A binder for this site on the OB domain-containing protein of Actinomyces graevenitzii faced a mixed chemical problem. One helical stretch offered mostly leucine and phenylalanine, another was crowded with carboxylates, and a neighboring loop exposed a tryptophan and bare backbone. The starting design was a 65-residue minibinder with two helices. Every structure and binding effect described here was computed, not measured.

Target sequence: MSLFRKLKHLLTTSRDDLEAADEQEVAGAHAQTKIAEVKERQPVKIAGVVRSVTYSPAKARPIFVACLYDGTASIDLAWMGRREVAGIWPGIHLVANGTVVAGRTRPTIFNPAYEIVDEA

Starting binder: DKRIDYYALKRELRIAKKQYEKLLIIKDEMERDPNASEEEIAIAKAYIDYYARKIKIVEEALKAL

Co-folded model of the target and the binder:
């Protein structure tokens, strides 16, 4: 591949691919497993950016859900008995430990151990 | 939301810096390659200038938060 073709390849990488690569690099400093590679009933250490959060309605049983993305896939982190988790909102990075189960939308970890981290 | 803006700008900055560094490497390689034309090198330099400006703008936006 010529150097000019290499330059053109660099310049034509999609925004989505650039963002995915960036998040893979950030998560890779902390994770042991890529989210795309998790399996049900597997205990995992994963990391990523919170893309969205879901709050339970006031009269419903309390559950707080964060969608975590690591550049390969998304996973739900669900805290039973919590309506919110301090420090968790879209854009933050975190590390989570827990056992993966099937969720309604995507793989889910209930009540994970977690740590909020700064991106490198 | 100021928190959302902060994290979006931080991501923009990381990506822009990575692209800038890759462009510097390719431009330096092209300048040593007898097969690379002056026009091709000028394209690389133009994108280096673009990303340098983008980094400065994003850094200024972060300071304003």
């Amino acid at each position: 591949m010529s150097l000019f073709r290499k330059l053109k390849h660099l310049l034509t990488t999609s925004r989505d691919d650039l963002e995915a690569a960036d998040e893979q690099e950030v998560a890779g400093a902390h994770a042991q497993t890529k989210i795309a590679e998790v399996k049900e009933r597997q205990p995992v250490k994963i990391a990523g950016v919170v893309r969205s959060v879901t709050y339970s309605p006031a009269k419903a049983r309390p559950i707080f859900v964060a969608c975590l993305y690591d550049g390969t896939a998304s996973i739900d982190l669900a805290w039973m008995g919590r309506r919110e988790v301090a420090g968790i909102w879209p854009g933050i990075h975190l590390v989570a430990n827990g056992t993966v189960v099937a969720g309604r939308t995507r793989p889910t970890i209930f009540n994970p151990a977690y740590e909020i981290v700064d991106e490198a | 939301d100021k928190r959302i803006d902060y994290y979006a700008l931080k991501r923009e900055l990381r990506i822009a810096k990575k692209q800038y560094e890759k462009l510097l490497i390719i431009k330096d390689e092209m300048e040593r390659d007898p097969n690379a034309s002056e026009e091709e090198i000028a394209i690389a330099k133009a994108y280096i200038d673009y990303y340098a400006r983008k980094i400065k703008i994003v850094e200024e936006a972060l300071k304003a938060l």

Each candidate was made from the incumbent, the best design so far, and compared with it. Residues belong to the binder unless marked as the target's.

The first candidate was I15L+K54P. I15, in helix 1, lay against target L18, E19 and D22, while K54, in helix 2, sat near the like-charged target R15. In summary, the pair was a large predicted setback. No reliable bound arrangement emerged, possibly because proline, lacking an amide hydrogen, disrupted helix 2.

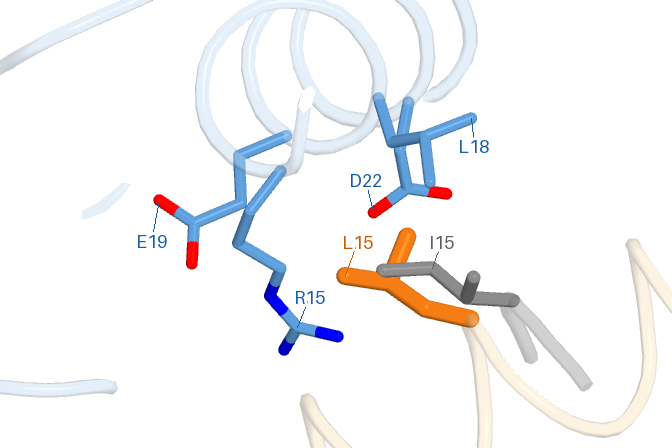
I15L near target R15, L18, E19 and D22, with the old side chain gray, the new one orange and target residues blue. Each close-up shows one of several predicted models, with close polar atoms joined by dashes; the text goes by what most predictions agree on, which may be fewer bonds.

In Y7H+R11Q, both swaps fell in helix 1. Y7 had touched target W89, G91 and I92, and R11 had rested on target E19, close to target R15. Following these swaps, predicted binding was enhanced, and the candidate became the incumbent. H7 hydrogen-bonded to target E119 and the backbone of target G91, Q11 to target D22 and E23, and R14 to the backbone of target E119. These bonds and relief from repulsion probably outweighed the salt bridges lost from R14 to target E23 and from K18 to target D22, though neither swap was tested alone.

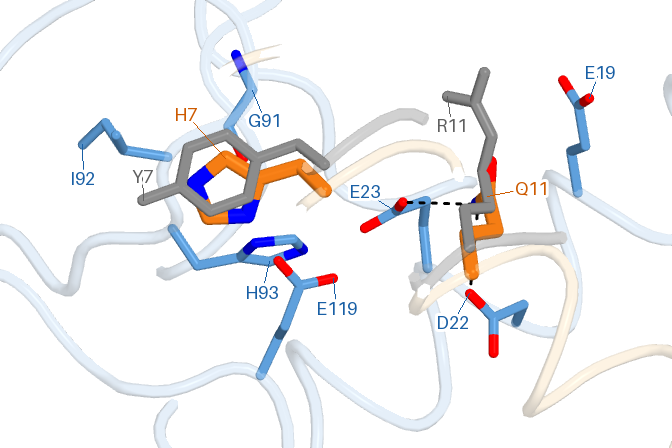
Y7H+R11Q with target E19, D22, E23, G91 and E119.

R3W+H7F changed R3, which leaned on target W89, and the hydrogen-bonding H7. With these swaps, modelled binding weakened. W3 still met target W89 and F7 touched target G91 and I92, but a phenyl ring cannot supply histidine's hydrogen bonds, a likely cost.

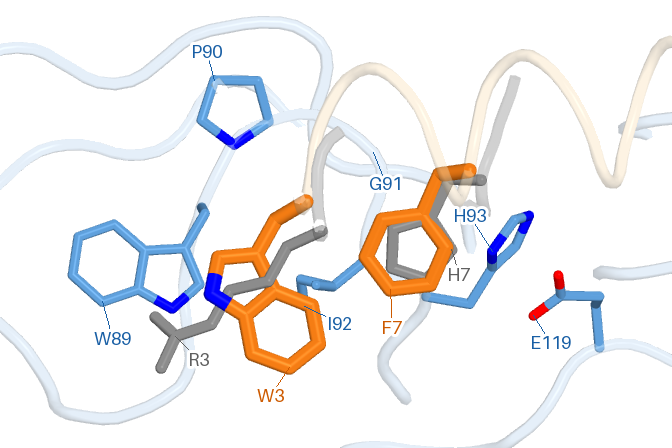
R3W+H7F beside target W89, G91, I92 and E119.

H7M+E12M replaced the same histidine along with E12, the salt-bridge partner of target R15. The computed outcome for engagement of the target was a loss. M7 reached only target G91, and M12 found no lasting partner. Either missing polar anchor could have been responsible.

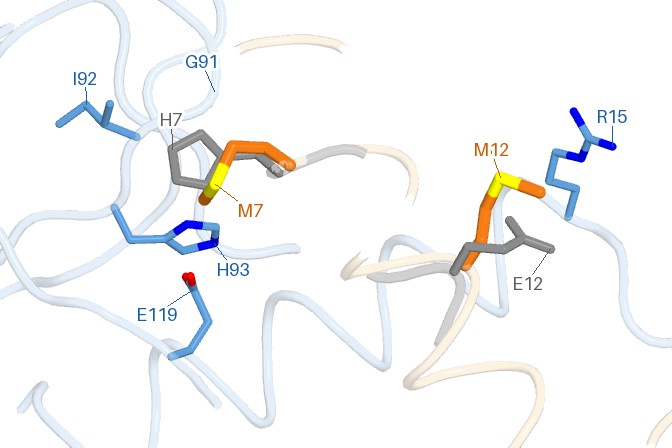
H7M+E12M with target R15, G91 and E119.

K18M+L23Y altered two helix 1 residues: K18, which paired with target E25, and L23, which touched target L10. At a quick pass, the prediction was that this hurt binding badly. The complex could not be modelled with confidence. Methionine gave up the charge and tyrosine may have been too bulky, but their effects could not be separated.

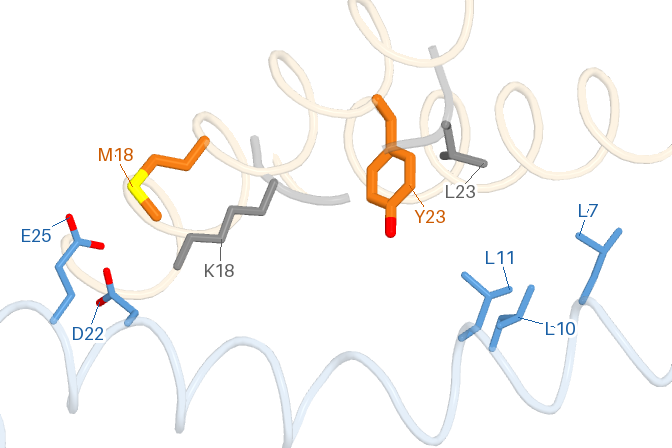
K18M+L23Y near target L7, L10, D22 and E25.

H7K+I15L revisited H7, by target G91 and E119, and I15, by target L18, E19 and D22. The predicted result was a setback. K7 formed a salt bridge with target E119 but lost the backbone bond to target G91, and L15 traded target E19 for target R15. Charge pairing may have been a poor substitute for the ring's geometry. Since L15 docked here, proline looked the likelier cause of the earlier collapse.

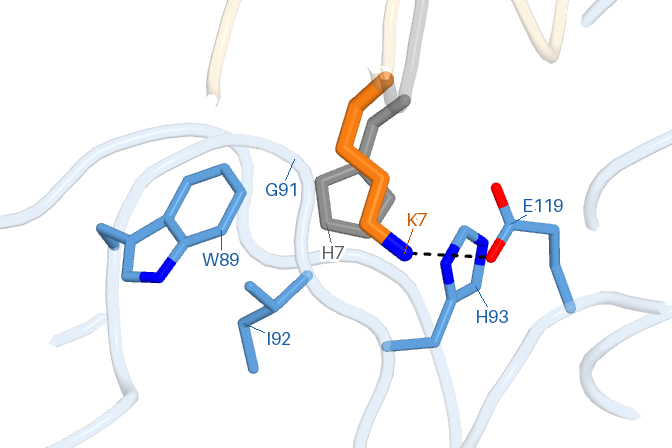
H7K beside target W89, G91 and E119.

E40D shortened a helix 2 residue that touched target F4. Following the swap, computed binding was essentially unaltered, and the incumbent stayed. D40 still reached target F4, although I43 no longer did, suggesting that length mattered little here.

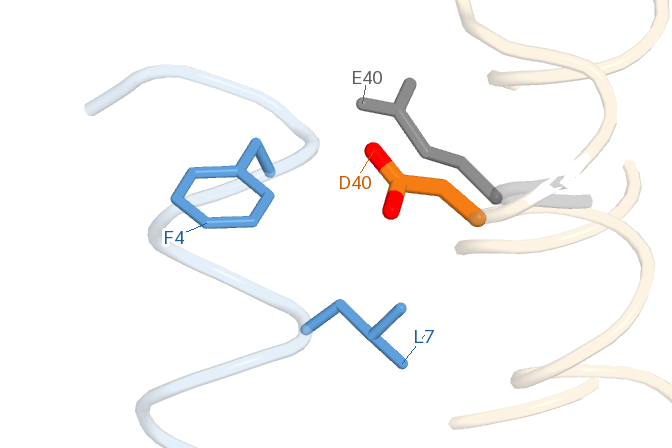
E40D with target F4 and L7.

R3M removed the charge from the residue resting on target W89. With it, predicted binding held steady. M3 touched target W89 and I92, and H7 gained target H93, but these additions were not enough to displace the incumbent.

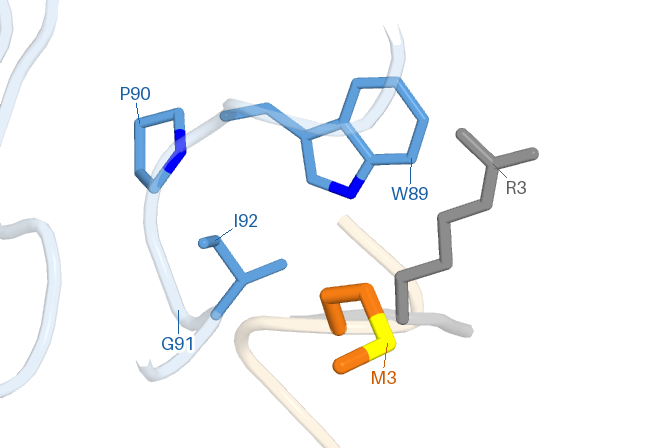
R3M beside target W89 and I92.

E40N+Y47H changed the helix 2 residues facing target F4 and L11, respectively. The modelled outcome was no real change. Both new side chains kept those partners, while I43 and A44 slipped off target F4 and L7. This flank appeared forgiving.

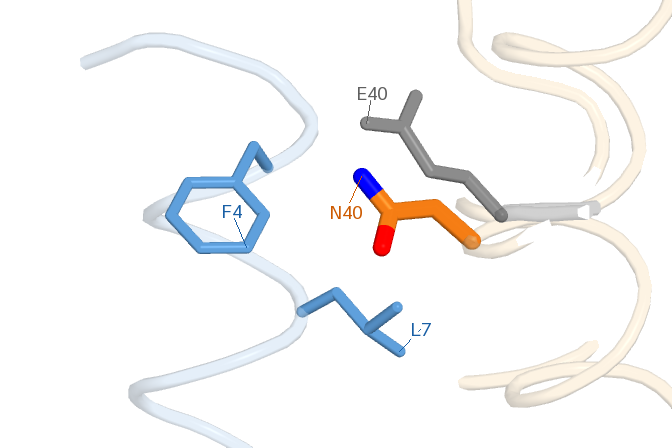
E40N with target F4 and L7.

Y6R+A44F involved Y6, in helix 1, which only grazed target E119, and A44, in helix 2, which met target L7. On a quick reading of the prediction, the pair hurt binding. R6 made no stable contact. F44 still touched target L7, but I26 lost that leucine, and E29 and D33 lost target L3. The large ring may have crowded out its neighbors.

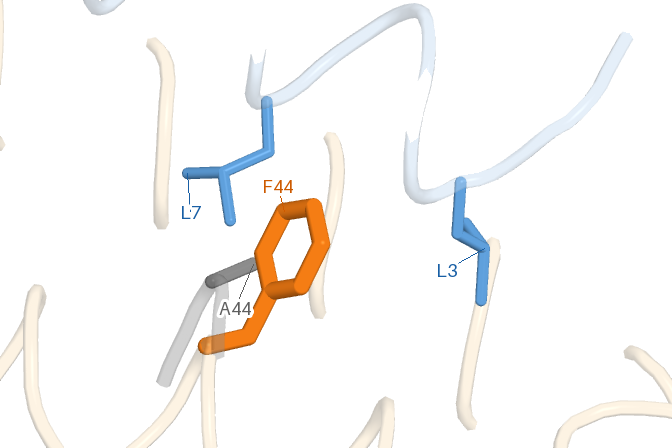
A44F near target L3 and L7.

M30P came near the end of helix 1, where methionine covered target L3. In sum, it was a computed setback. P30 had no consistent partner, and E29 also let go of target L3. Proline probably both removed a hydrophobic contact and disturbed the last helical turn.

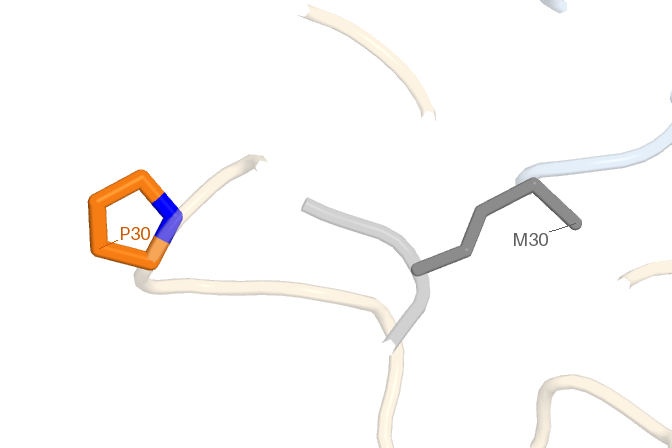
M30P, with the old binder laid onto the new pose and no target residue near enough to draw.

K10I+I26Q changed K10, which lay along target E119, and I26, which nestled among target K6, L7 and L10. Following these helix 1 swaps, predicted binding was sharply reduced. I10 touched target E119 and A120, while Q26 lost target L10. A polar amide among leucines was a plausible cause, as was removing a positive charge beside a glutamate.

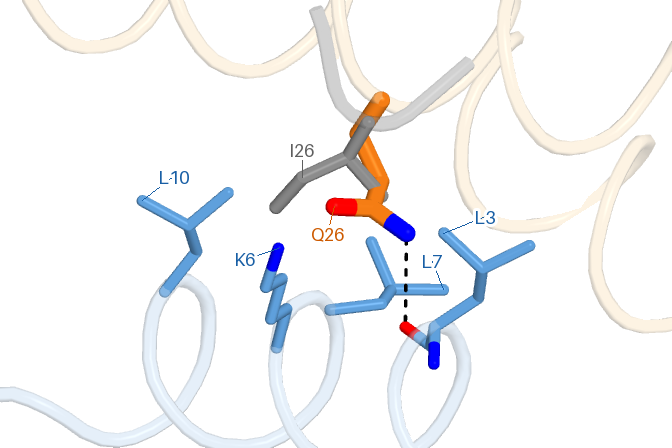
I26Q with target L3, K6, L7 and L10.

I15F+L23I reshaped the contacts of I15 with target L18, E19 and D22, and of L23 with target L10. With this pair, modelled binding weakened greatly. F15 exchanged target D22 for target R15, I23 moved from target L10 to target L7, and H7 lost its hydrogen bond to target E119. Although both replacements were hydrophobic, their shapes apparently unsettled the fit along the helix.

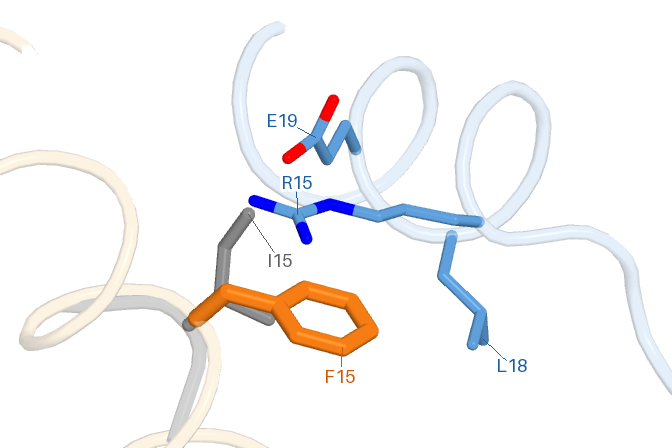
I15F near target R15, L18 and E19, with the old binder laid onto the new pose.

E40V put a nonpolar side chain where glutamate met target F4. The predicted outcome was no appreciable change. V40 kept the contact and I43 lost its own, so extra hydrophobicity seemed to buy nothing at this position.

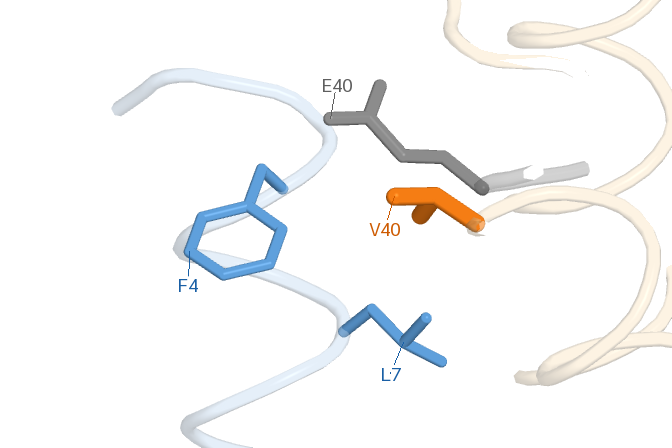
E40V with target F4 and L7.

K18R kept the positive charge that paired with target E25. At a quick pass, the prediction looked binding-neutral. R18 bridged both target D22 and E25, but R14 lost its bond to the backbone of target E119, and the two may have cancelled. The incumbent remained.

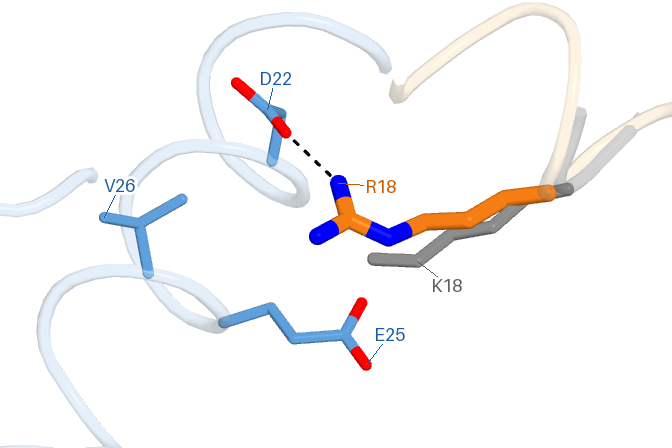
K18R with target D22, E25 and V26.

L23Y+M30Q replaced the residues covering target L10 and L3. The verdict was a large predicted setback. The binder shifted, neither new side chain held the target, and K22 and I26 lost target L10 and K6, respectively. Every candidate that changed L23 fared much worse, suggesting a need for leucine's shape, although each carried a second swap.

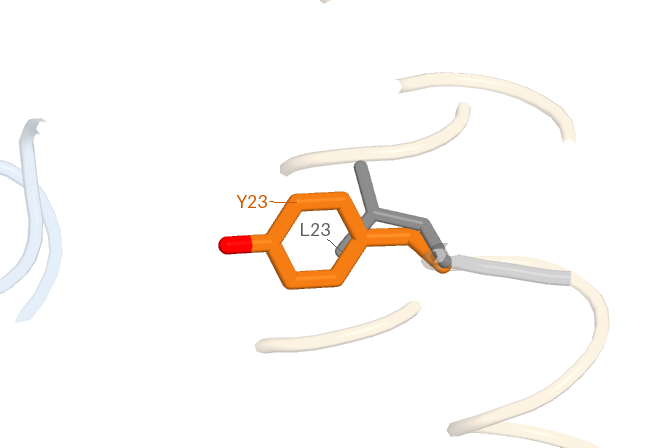
L23Y, with the old binder laid onto the new pose and no target residue within drawing range.

R3H placed a small ring where arginine leaned on target W89. Following the swap, computed binding was enhanced, and this candidate became the incumbent. H3 touched target W89 and I92, and H7 gained target H93. The neutral R3M had gained the same partners, so contacts alone did not explain the difference.

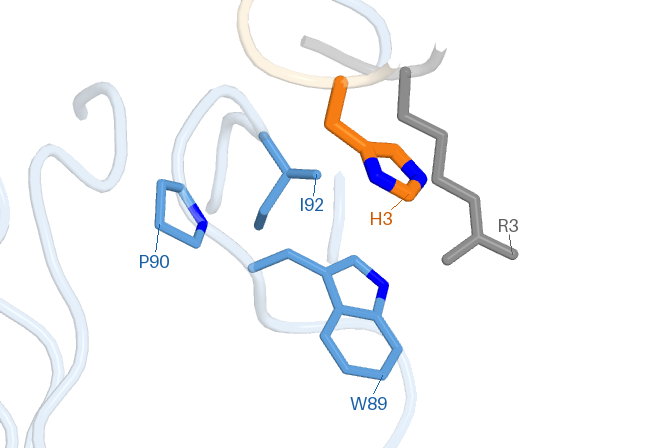
R3H beside target W89, P90 and I92.

The best design overall carried R3H+Y7H+R11Q. It had a confidently modelled interface and was predicted to bind far better than the start.

Final binder: DKHIDYHALKQELRIAKKQYEKLLIIKDEMERDPNASEEEIAIAKAYIDYYARKIKIVEEALKAL

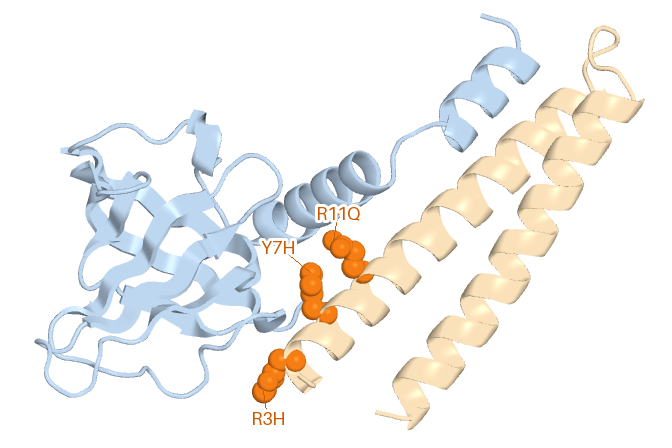
The final complex, with the target pale blue, the binder pale orange and the side chains that differ from the start as orange spheres.

The predictions favored a binder whose first helix matched each patch in turn. Histidine suited position 3, against target W89 and I92. Histidine at 7, hydrogen-bonded to target E119, and glutamine at 11, bonded to target D22 and E23, were favored as a pair. The best design retained E12 opposite target R15 and the positive R14 and K18 opposite the acidic patch, with arginine equally acceptable at 18. It also kept I15 against target L18, and L23, I26 and M30 as nonpolar cover for target L3, L7 and L10. Position 40 accepted acidic, amide and nonpolar side chains, and histidine was tolerated at 47.

The predictions disfavored proline in the helices and, with less certainty because the swaps came in pairs, replacing H7, putting bulky rings at 15, 23 or 44, and making 26 or 30 polar.